An arginine stands on a helix at the centre of this binding site, with an acidic residue about one turn away on either side and a tyrosine beside it. The target is a flagellar protein from Paenibacillaceae, possibly a single domain of it, and the binder is an antibody Fv. All structures and binding outcomes described here come from computation rather than measurement.

Target sequence: MNYPMCQLCGQSTSPIKNGACETCIEEYDTIRNYIEQHPSANMMEISYATKISIKRINQFVDKGKFILVQKEE

Starting Fv: VH: DVQLVESGGGLVQPGGSRKLSCSASGFTISDESMHWVRQAPEKGLEWVAYIYSFGSSTYYADTVKGRFTISRDDPKNTLFLQMTSLRSEDTAMYYCVRENFIGFAWVMEFWGQGTTLTVSS VL: DIVMTQATSSVPVTPGESVSISCRSSKSLLNNLGYTGLYWFLQRPGQSPQLLIYRASDRASGVPDRFSGSGSGTAFTLTISRLEAEDVGVYYCMQDLQAPKTFGAGTKLELK

Numbering is sequential along each chain rather than by an antibody scheme. Binder residues carry the prefix VH or VL, and unprefixed residues belong to the target. In the starting model the central arginine, Arg32, forms a salt bridge with VH Glu99, while VH Phe101, VH Phe104 and VH Trp106 of CDR-H3 gather around Tyr28. CDR-H2 lies along the helix from Glu26 to Gln37, CDR-L1 reaches Ile35 and Met43, and CDR-L3 meets Glu36 and Pro39. Each mutant is made from, and compared with, the best design so far, called the parent.

Our model estimates that mutating VH phenylalanine 54 to aspartate, VL leucine 33 to lysine and VL leucine 97 to methionine greatly diminishes binding. In the parent, VH Phe54 of CDR-H2 rests on Glu26 and Asp29, VL Leu33 of CDR-L1 lies against Ile35 and Met43, and VL Leu97 of CDR-L3 only grazes Glu36. The mutant cannot be placed reliably, so its contacts are unknown. An acid among acids and a charge on a nonpolar patch are both plausible causes.

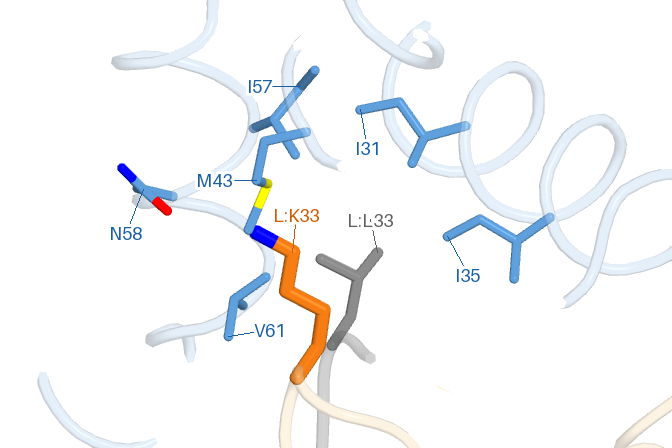
VL leucine 33 to lysine, overlaid on the parent's pose near Ile31, Ile35 and Met43, with the old side chain in gray, the new one in orange and target residues in blue. Here and below, any dashes link polar atoms that lie close in one sampled model; a bond that most other predictions lack is treated as absent in the text.

The mutant carrying VL asparagine 32 to isoleucine and VL alanine 99 to serine should bind more tightly than the parent. VL Asn32 of CDR-L1 hydrogen-bonds to the backbone of Ala41, whereas the isoleucine nestles against Ile35, Met43 and Ile46. VL Ser99 of CDR-L3 keeps the alanine's backbone hydrogen bond to Glu36. Burying nonpolar surface is a likely benefit, although the pose also shifts and VL Tyr54 gains a hydrogen bond to Lys71. Both mutations are carried forward.

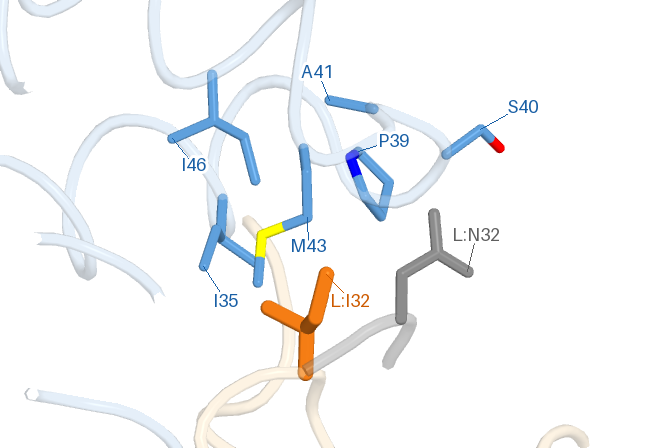
VL asparagine 32 to isoleucine, with Ile35, Ala41, Met43 and Ile46.

Adding VH tryptophan 106 to phenylalanine and VL leucine 97 to phenylalanine should make binding tighter. In this parent the tryptophan covers Tyr28, Asp29 and Arg32, and the smaller ring holds these while also reaching Ile25. VL Phe97 settles against Pro39, where the leucine only skims Ile35 and Glu36. Either improvement in fit could outweigh the new, presumably unfavorable, proximity of VH Glu99 to Asp29. This mutant becomes the parent.

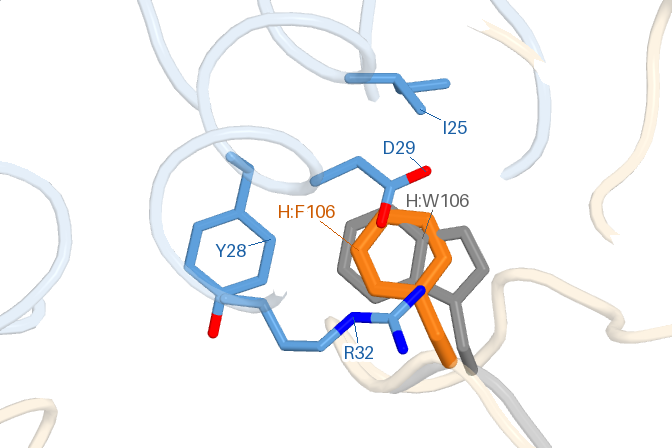
VH tryptophan 106 to phenylalanine, with Ile25, Tyr28, Asp29 and Arg32.

The pairing of VH phenylalanine 101 to glutamate with VL aspartate 96 to lysine can be thought of as a large downgrade to predicted binding. VH Phe101 lays its ring on Ile25 and Tyr28 and hydrogen-bonds through its backbone to Asn18, while VL Asp96 of CDR-L3 has only marginal contact with Glu36. No dependable pose emerges for the mutant. Exchanging the ring for a carboxylate on a nonpolar surface seems the likelier cause.

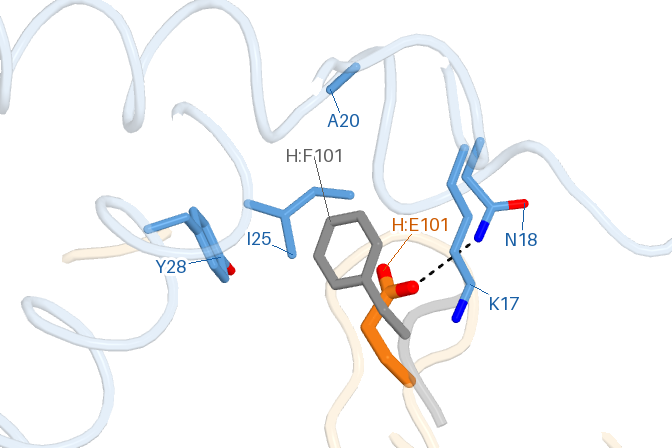
VH phenylalanine 101 to glutamate, with Asn18, Ile25 and Tyr28.

For the mutant combining VH phenylalanine 106 to asparagine, VL aspartate 96 to asparagine and VL glutamine 98 to arginine, the computed verdict is a severely impaired binder. VH Asn106 hydrogen-bonds to Asp29 and Arg32 but gives up the ring's contact with Ile25 and Tyr28. VL Asn96 stays at the margin of Glu36, VL Arg98 adds Glu36 to the glutamine's contact with Pro39, and VL Ser99 gains a hydrogen bond to Gln37. The new polar contacts may simply not repay the lost aromatic packing.

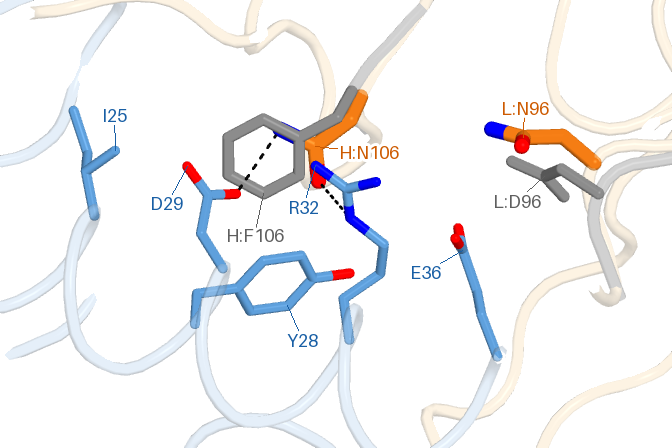
VH phenylalanine 106 to asparagine and VL aspartate 96 to asparagine, with Ile25, Tyr28, Asp29, Arg32 and Glu36.

With VH phenylalanine 106 to glutamine, VL aspartate 58 to glutamate and VL phenylalanine 97 to isoleucine introduced, the predicted affinity falls. The glutamine hydrogen-bonds to Asp29 and stays against Arg32, but it too leaves Ile25 and Tyr28. In CDR-L2, VL Glu58 fails to keep the aspartate's salt bridge to Lys71, and in CDR-L3, VL Ile97 loses Pro39. VL Ser99 again reaches Gln37. Any of the losses could account for the decline.

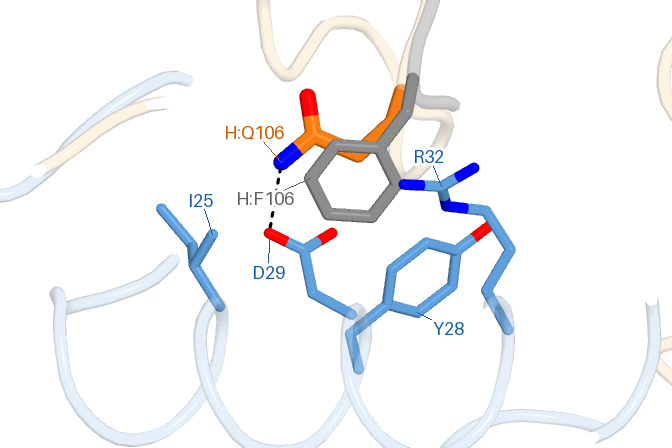
VH phenylalanine 106 to glutamine, with Ile25, Tyr28, Asp29 and Arg32.

The model estimates that VL isoleucine 32 to tyrosine, together with VL lysine 101 to asparagine, sharply reduces binding, and it offers no trustworthy pose. The parent's isoleucine fits among Ile35, Asn42, Met43 and Ile46, where a tyrosine may be too bulky. VL Lys101 of CDR-L3 lies near the like charge of Arg32 but forms a salt bridge with Glu36, which a neutral amide cannot do.

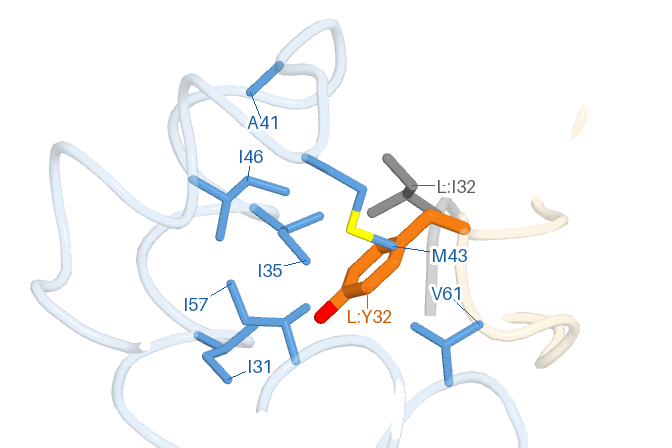
VL isoleucine 32 to tyrosine, overlaid on the parent's pose near Ile35, Met43 and Ile46.

A mutant with VH tyrosine 52 to serine and VL serine 99 to proline should bind far less tightly than the parent. VH Tyr52 of CDR-H2 lies across Asp29 and Asn33 and hydrogen-bonds to Thr30, a reach that serine probably cannot match. Proline lacks an amide hydrogen and constrains the loop, so it may disrupt the backbone bond between VL Ser99 and Glu36. The mutant's position is too uncertain to test either idea.

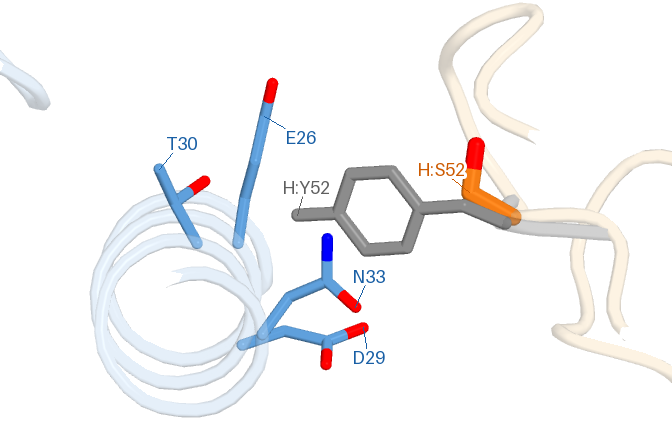
VH tyrosine 52 to serine, overlaid on the parent's pose near Asp29, Thr30 and Asn33.

Adding VH serine 33 to alanine and VH phenylalanine 54 to lysine should make little difference to binding. The serine, in CDR-H1, only brushes Asp29, and the alanine makes no lasting contact. The lysine trades the ring's packing on Glu26 and Asp29 for a loose approach to Glu22 and Glu26, while VH Tyr50 gains contact with Asn33 and VH Phe104 with Gly19. The ring at VH 54 thus appears replaceable, but the parent is retained.

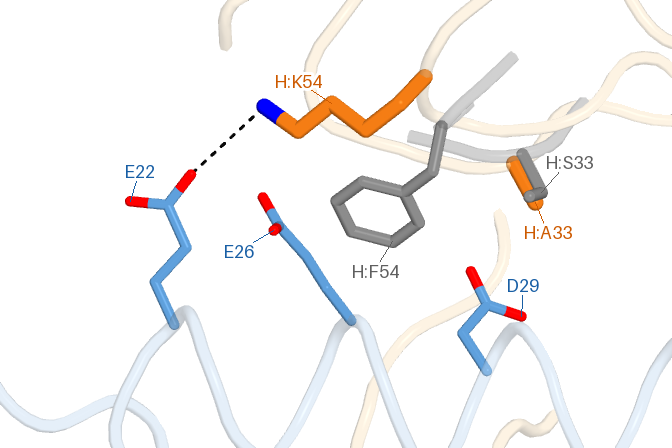
VH phenylalanine 54 to lysine and VH serine 33 to alanine, with Glu22, Glu26 and Asp29.

Taken together, VH serine 53 to asparagine, VH phenylalanine 54 to glycine and VH phenylalanine 106 to glutamine amount to a steep downgrade in predicted binding. The serine is peripheral to Asp29, but both rings lie on the helix, and the mutant finds no convincing pose. The result is consistent with the earlier polar replacements at VH 106, though glycine might also loosen CDR-H2.

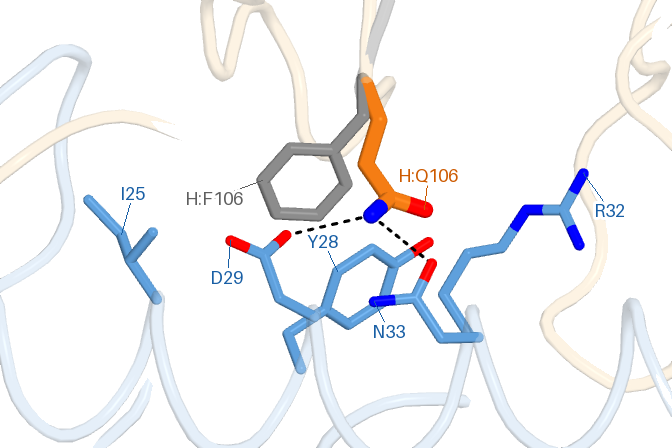
VH phenylalanine 106 to glutamine, with Ile25, Tyr28, Asp29, Arg32 and Asn33.

On VL leucine 33 to phenylalanine combined with VL tyrosine 35 to lysine, both in CDR-L1, the computed verdict is an impaired binder. The phenylalanine keeps the leucine's contacts with Ile31 and Ile35 and adds Tyr28 and Val61. Where the tyrosine skirts Tyr28 and Arg32, the lysine lies on Leu68 and hydrogen-bonds to the backbone of Gly64. VH Phe54 loses Asp29, but VH Tyr50, VH Tyr52 and VL Ser99 all gain contacts. These changes, mostly gains, do not explain the result.

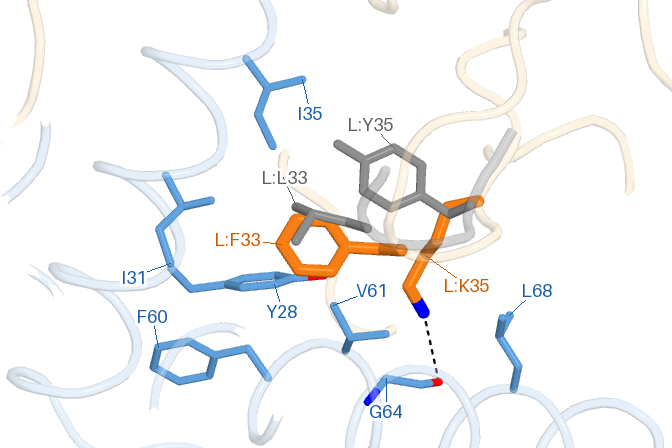
VL leucine 33 to phenylalanine and VL tyrosine 35 to lysine, with Tyr28, Ile31, Ile35, Val61, Gly64 and Leu68.

Once VH glutamate 99 to lysine, VH phenylalanine 104 to valine and VL asparagine 31 to glycine are introduced, the predicted affinity drops steeply and the pose becomes uncertain. The charge reversal would turn the salt bridge with Arg32 into a repulsion. VH Phe104, whose backbone bonds to Tyr28, extends its ring to Gln7 and Leu8, probably beyond the reach of valine. VL Asn31 of CDR-L1 has little contact with Ile35 to lose, so suspicion falls mainly on CDR-H3.

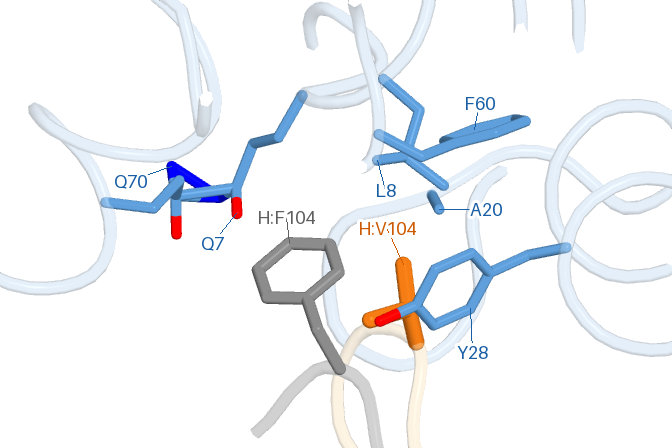
VH phenylalanine 104 to valine, overlaid on the parent's pose near Gln7, Leu8 and Tyr28.

By the model's estimate, VH phenylalanine 54 to histidine, VL aspartate 96 to alanine and VL phenylalanine 97 to alanine leave binding essentially unchanged. The histidine keeps Glu26 but not Asp29, VL Ala96 is as marginal to Glu36 as the aspartate, and VL Ala97 gives up Pro39. Unless gains and losses cancel, none of these parental side chains is essential, which hints that the earlier double-phenylalanine mutant owes more to VH 106 than to VL 97. The parent stands.

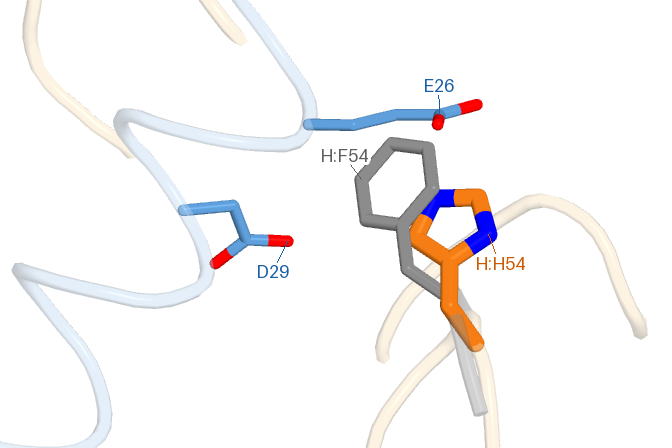
VH phenylalanine 54 to histidine, with Glu26 and Asp29.

The mutant bearing VH phenylalanine 101 to serine and VL phenylalanine 97 to tyrosine should bind less tightly than the parent. The serine preserves the backbone hydrogen bond to Asn18 but leaves Ile25 and Tyr28, and nearby VH Phe104 loses Gln7. Because VL Tyr97 still rests on Pro39, the missing ring at VH 101 is the more probable cause, in agreement with the glutamate mutant.

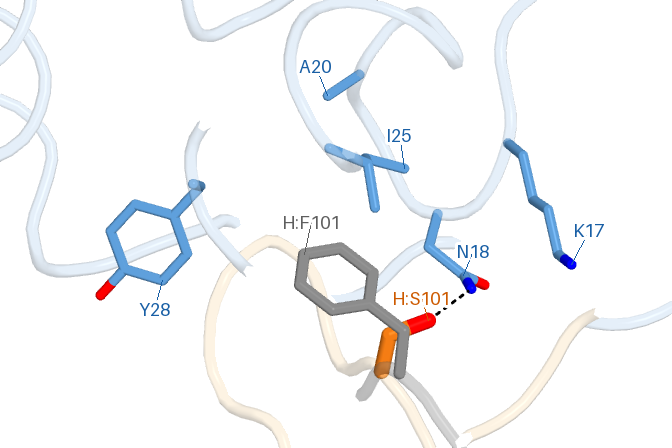
VH phenylalanine 101 to serine, with Asn18, Ile25 and Tyr28.

Adding VH glutamate 32 to tryptophan, VH glutamate 99 to glutamine and VH phenylalanine 106 to valine should make binding much weaker. The first removes the CDR-H1 charge that pairs with Lys17, the second removes the one that pairs with Arg32, and the third shortens the side chain spanning Ile25 to Arg32. No credible pose results, and the cost cannot be apportioned.

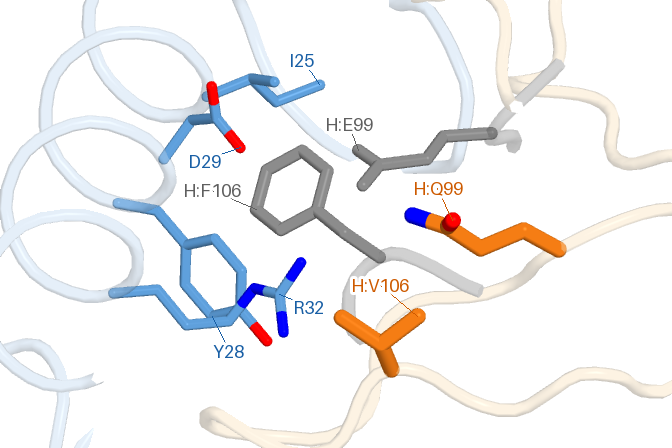
VH phenylalanine 106 to valine and VH glutamate 99 to glutamine, with Ile25, Tyr28, Asp29 and Arg32.

The set of VH phenylalanine 54 to lysine, VH serine 57 to leucine and VL aspartate 96 to serine can be regarded as an upgrade to predicted binding. Here the lysine keeps the ring's contact with Glu26 and forms a salt bridge with Glu22. VH Leu57 of CDR-H2 reaches Asn33, where the serine makes no stable contact, and VL Ser96 replaces an acid near Glu36 with a hydrogen bond to it. VH Tyr50 also gains Asn33, and VL Ser99 gains Gln37. Since the same lysine appears in an earlier neutral mutant, the benefit may depend on its companions. All three mutations pass into the new parent.

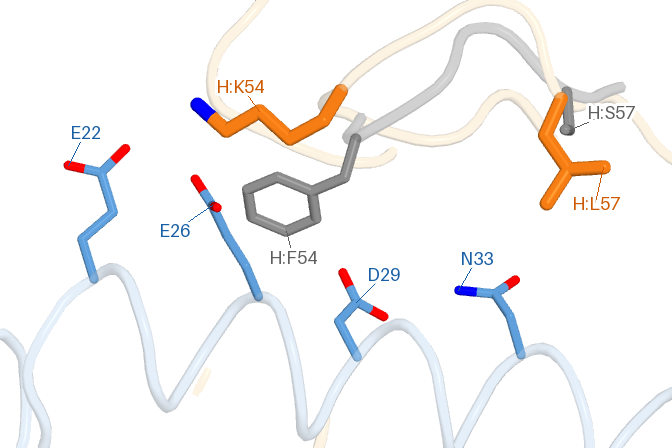
VH phenylalanine 54 to lysine and VH serine 57 to leucine, with Glu22, Glu26, Asp29 and Asn33.

For VH phenylalanine 106 to tryptophan with VL isoleucine 32 to asparagine, which restore the starting residues, the computed verdict is an impaired binder. The tryptophan misses Ile25, and the asparagine keeps Ile35 and recovers the Ala41 backbone bond but abandons Met43 and Ile46. VH Leu57 also loses Asn33. New contacts from VH Tyr52 and VL Leu33, and the separation of VH Glu99 from Asp29, apparently do not compensate. The result supports the parental pair without distinguishing between them.

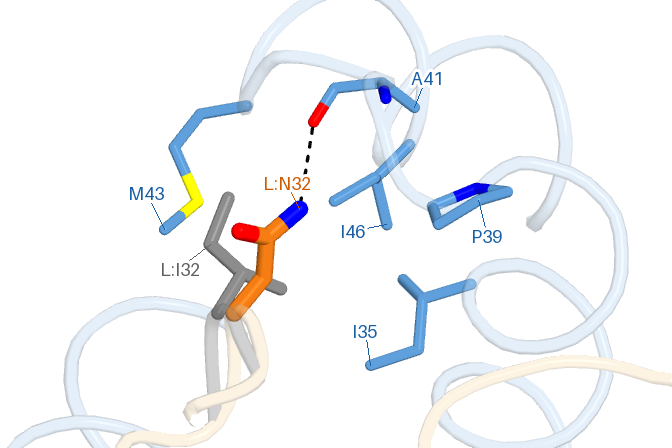
VL isoleucine 32 to asparagine, with Ile35, Ala41, Met43 and Ile46.

The best design overall therefore carries VH Lys54, VH Leu57 and VH Phe106 with VL Ile32, VL Ser96, VL Phe97 and VL Ser99. It is predicted to bind far better than the starting Fv, with moderate confidence in the modelled interface.

Final Fv: VH: DVQLVESGGGLVQPGGSRKLSCSASGFTISDESMHWVRQAPEKGLEWVAYIYSKGSLTYYADTVKGRFTISRDDPKNTLFLQMTSLRSEDTAMYYCVRENFIGFAFVMEFWGQGTTLTVSS VL: DIVMTQATSSVPVTPGESVSISCRSSKSLLNILGYTGLYWFLQRPGQSPQLLIYRASDRASGVPDRFSGSGSGTAFTLTISRLEAEDVGVYYCMQSFQSPKTFGAGTKLELK

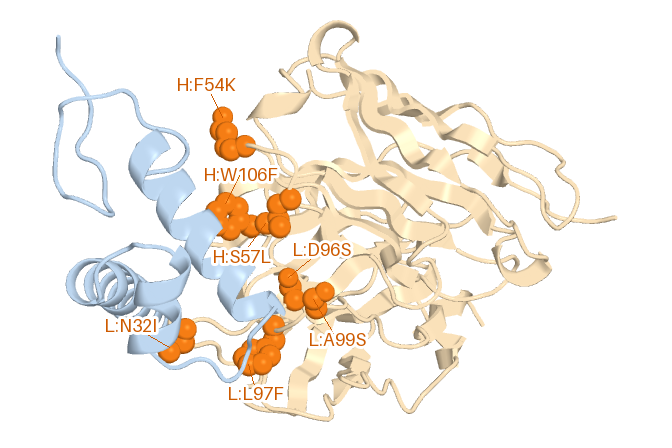
The final complex, with the target in pale blue, the binder in pale orange and side chains that differ from the start as orange spheres.

Although no mutation is tested alone, the predictions favor a binder that covers the target's nonpolar surfaces and matches its charges. Phenylalanines at VH 101 and VH 106 cover Ile25 and Tyr28, and another at VH 104 reaches Gln7 and Leu8. Aliphatic residues at VL 32 and VL 33 suit the patch formed by Ile31, Ile35, Met43 and Ile46. The favored designs keep acids at VH 99, VH 32 and VL 58 opposite Arg32, Lys17 and Lys71, a lysine at VL 101 opposite Glu36, and a tyrosine at VH 52 against Asp29. The rim is more tolerant, notably at VL 97, and the best design places lysine at VH 54 toward Glu22, leucine at VH 57 on Asn33 and serine at VL 96 beside Glu36. The predictions weigh against small or polar replacements for the CDR-H3 rings, bulky or charged residues at VL 32 and VL 33, an acid at VH 54, proline at VL 99, and the loss of the established salt bridges.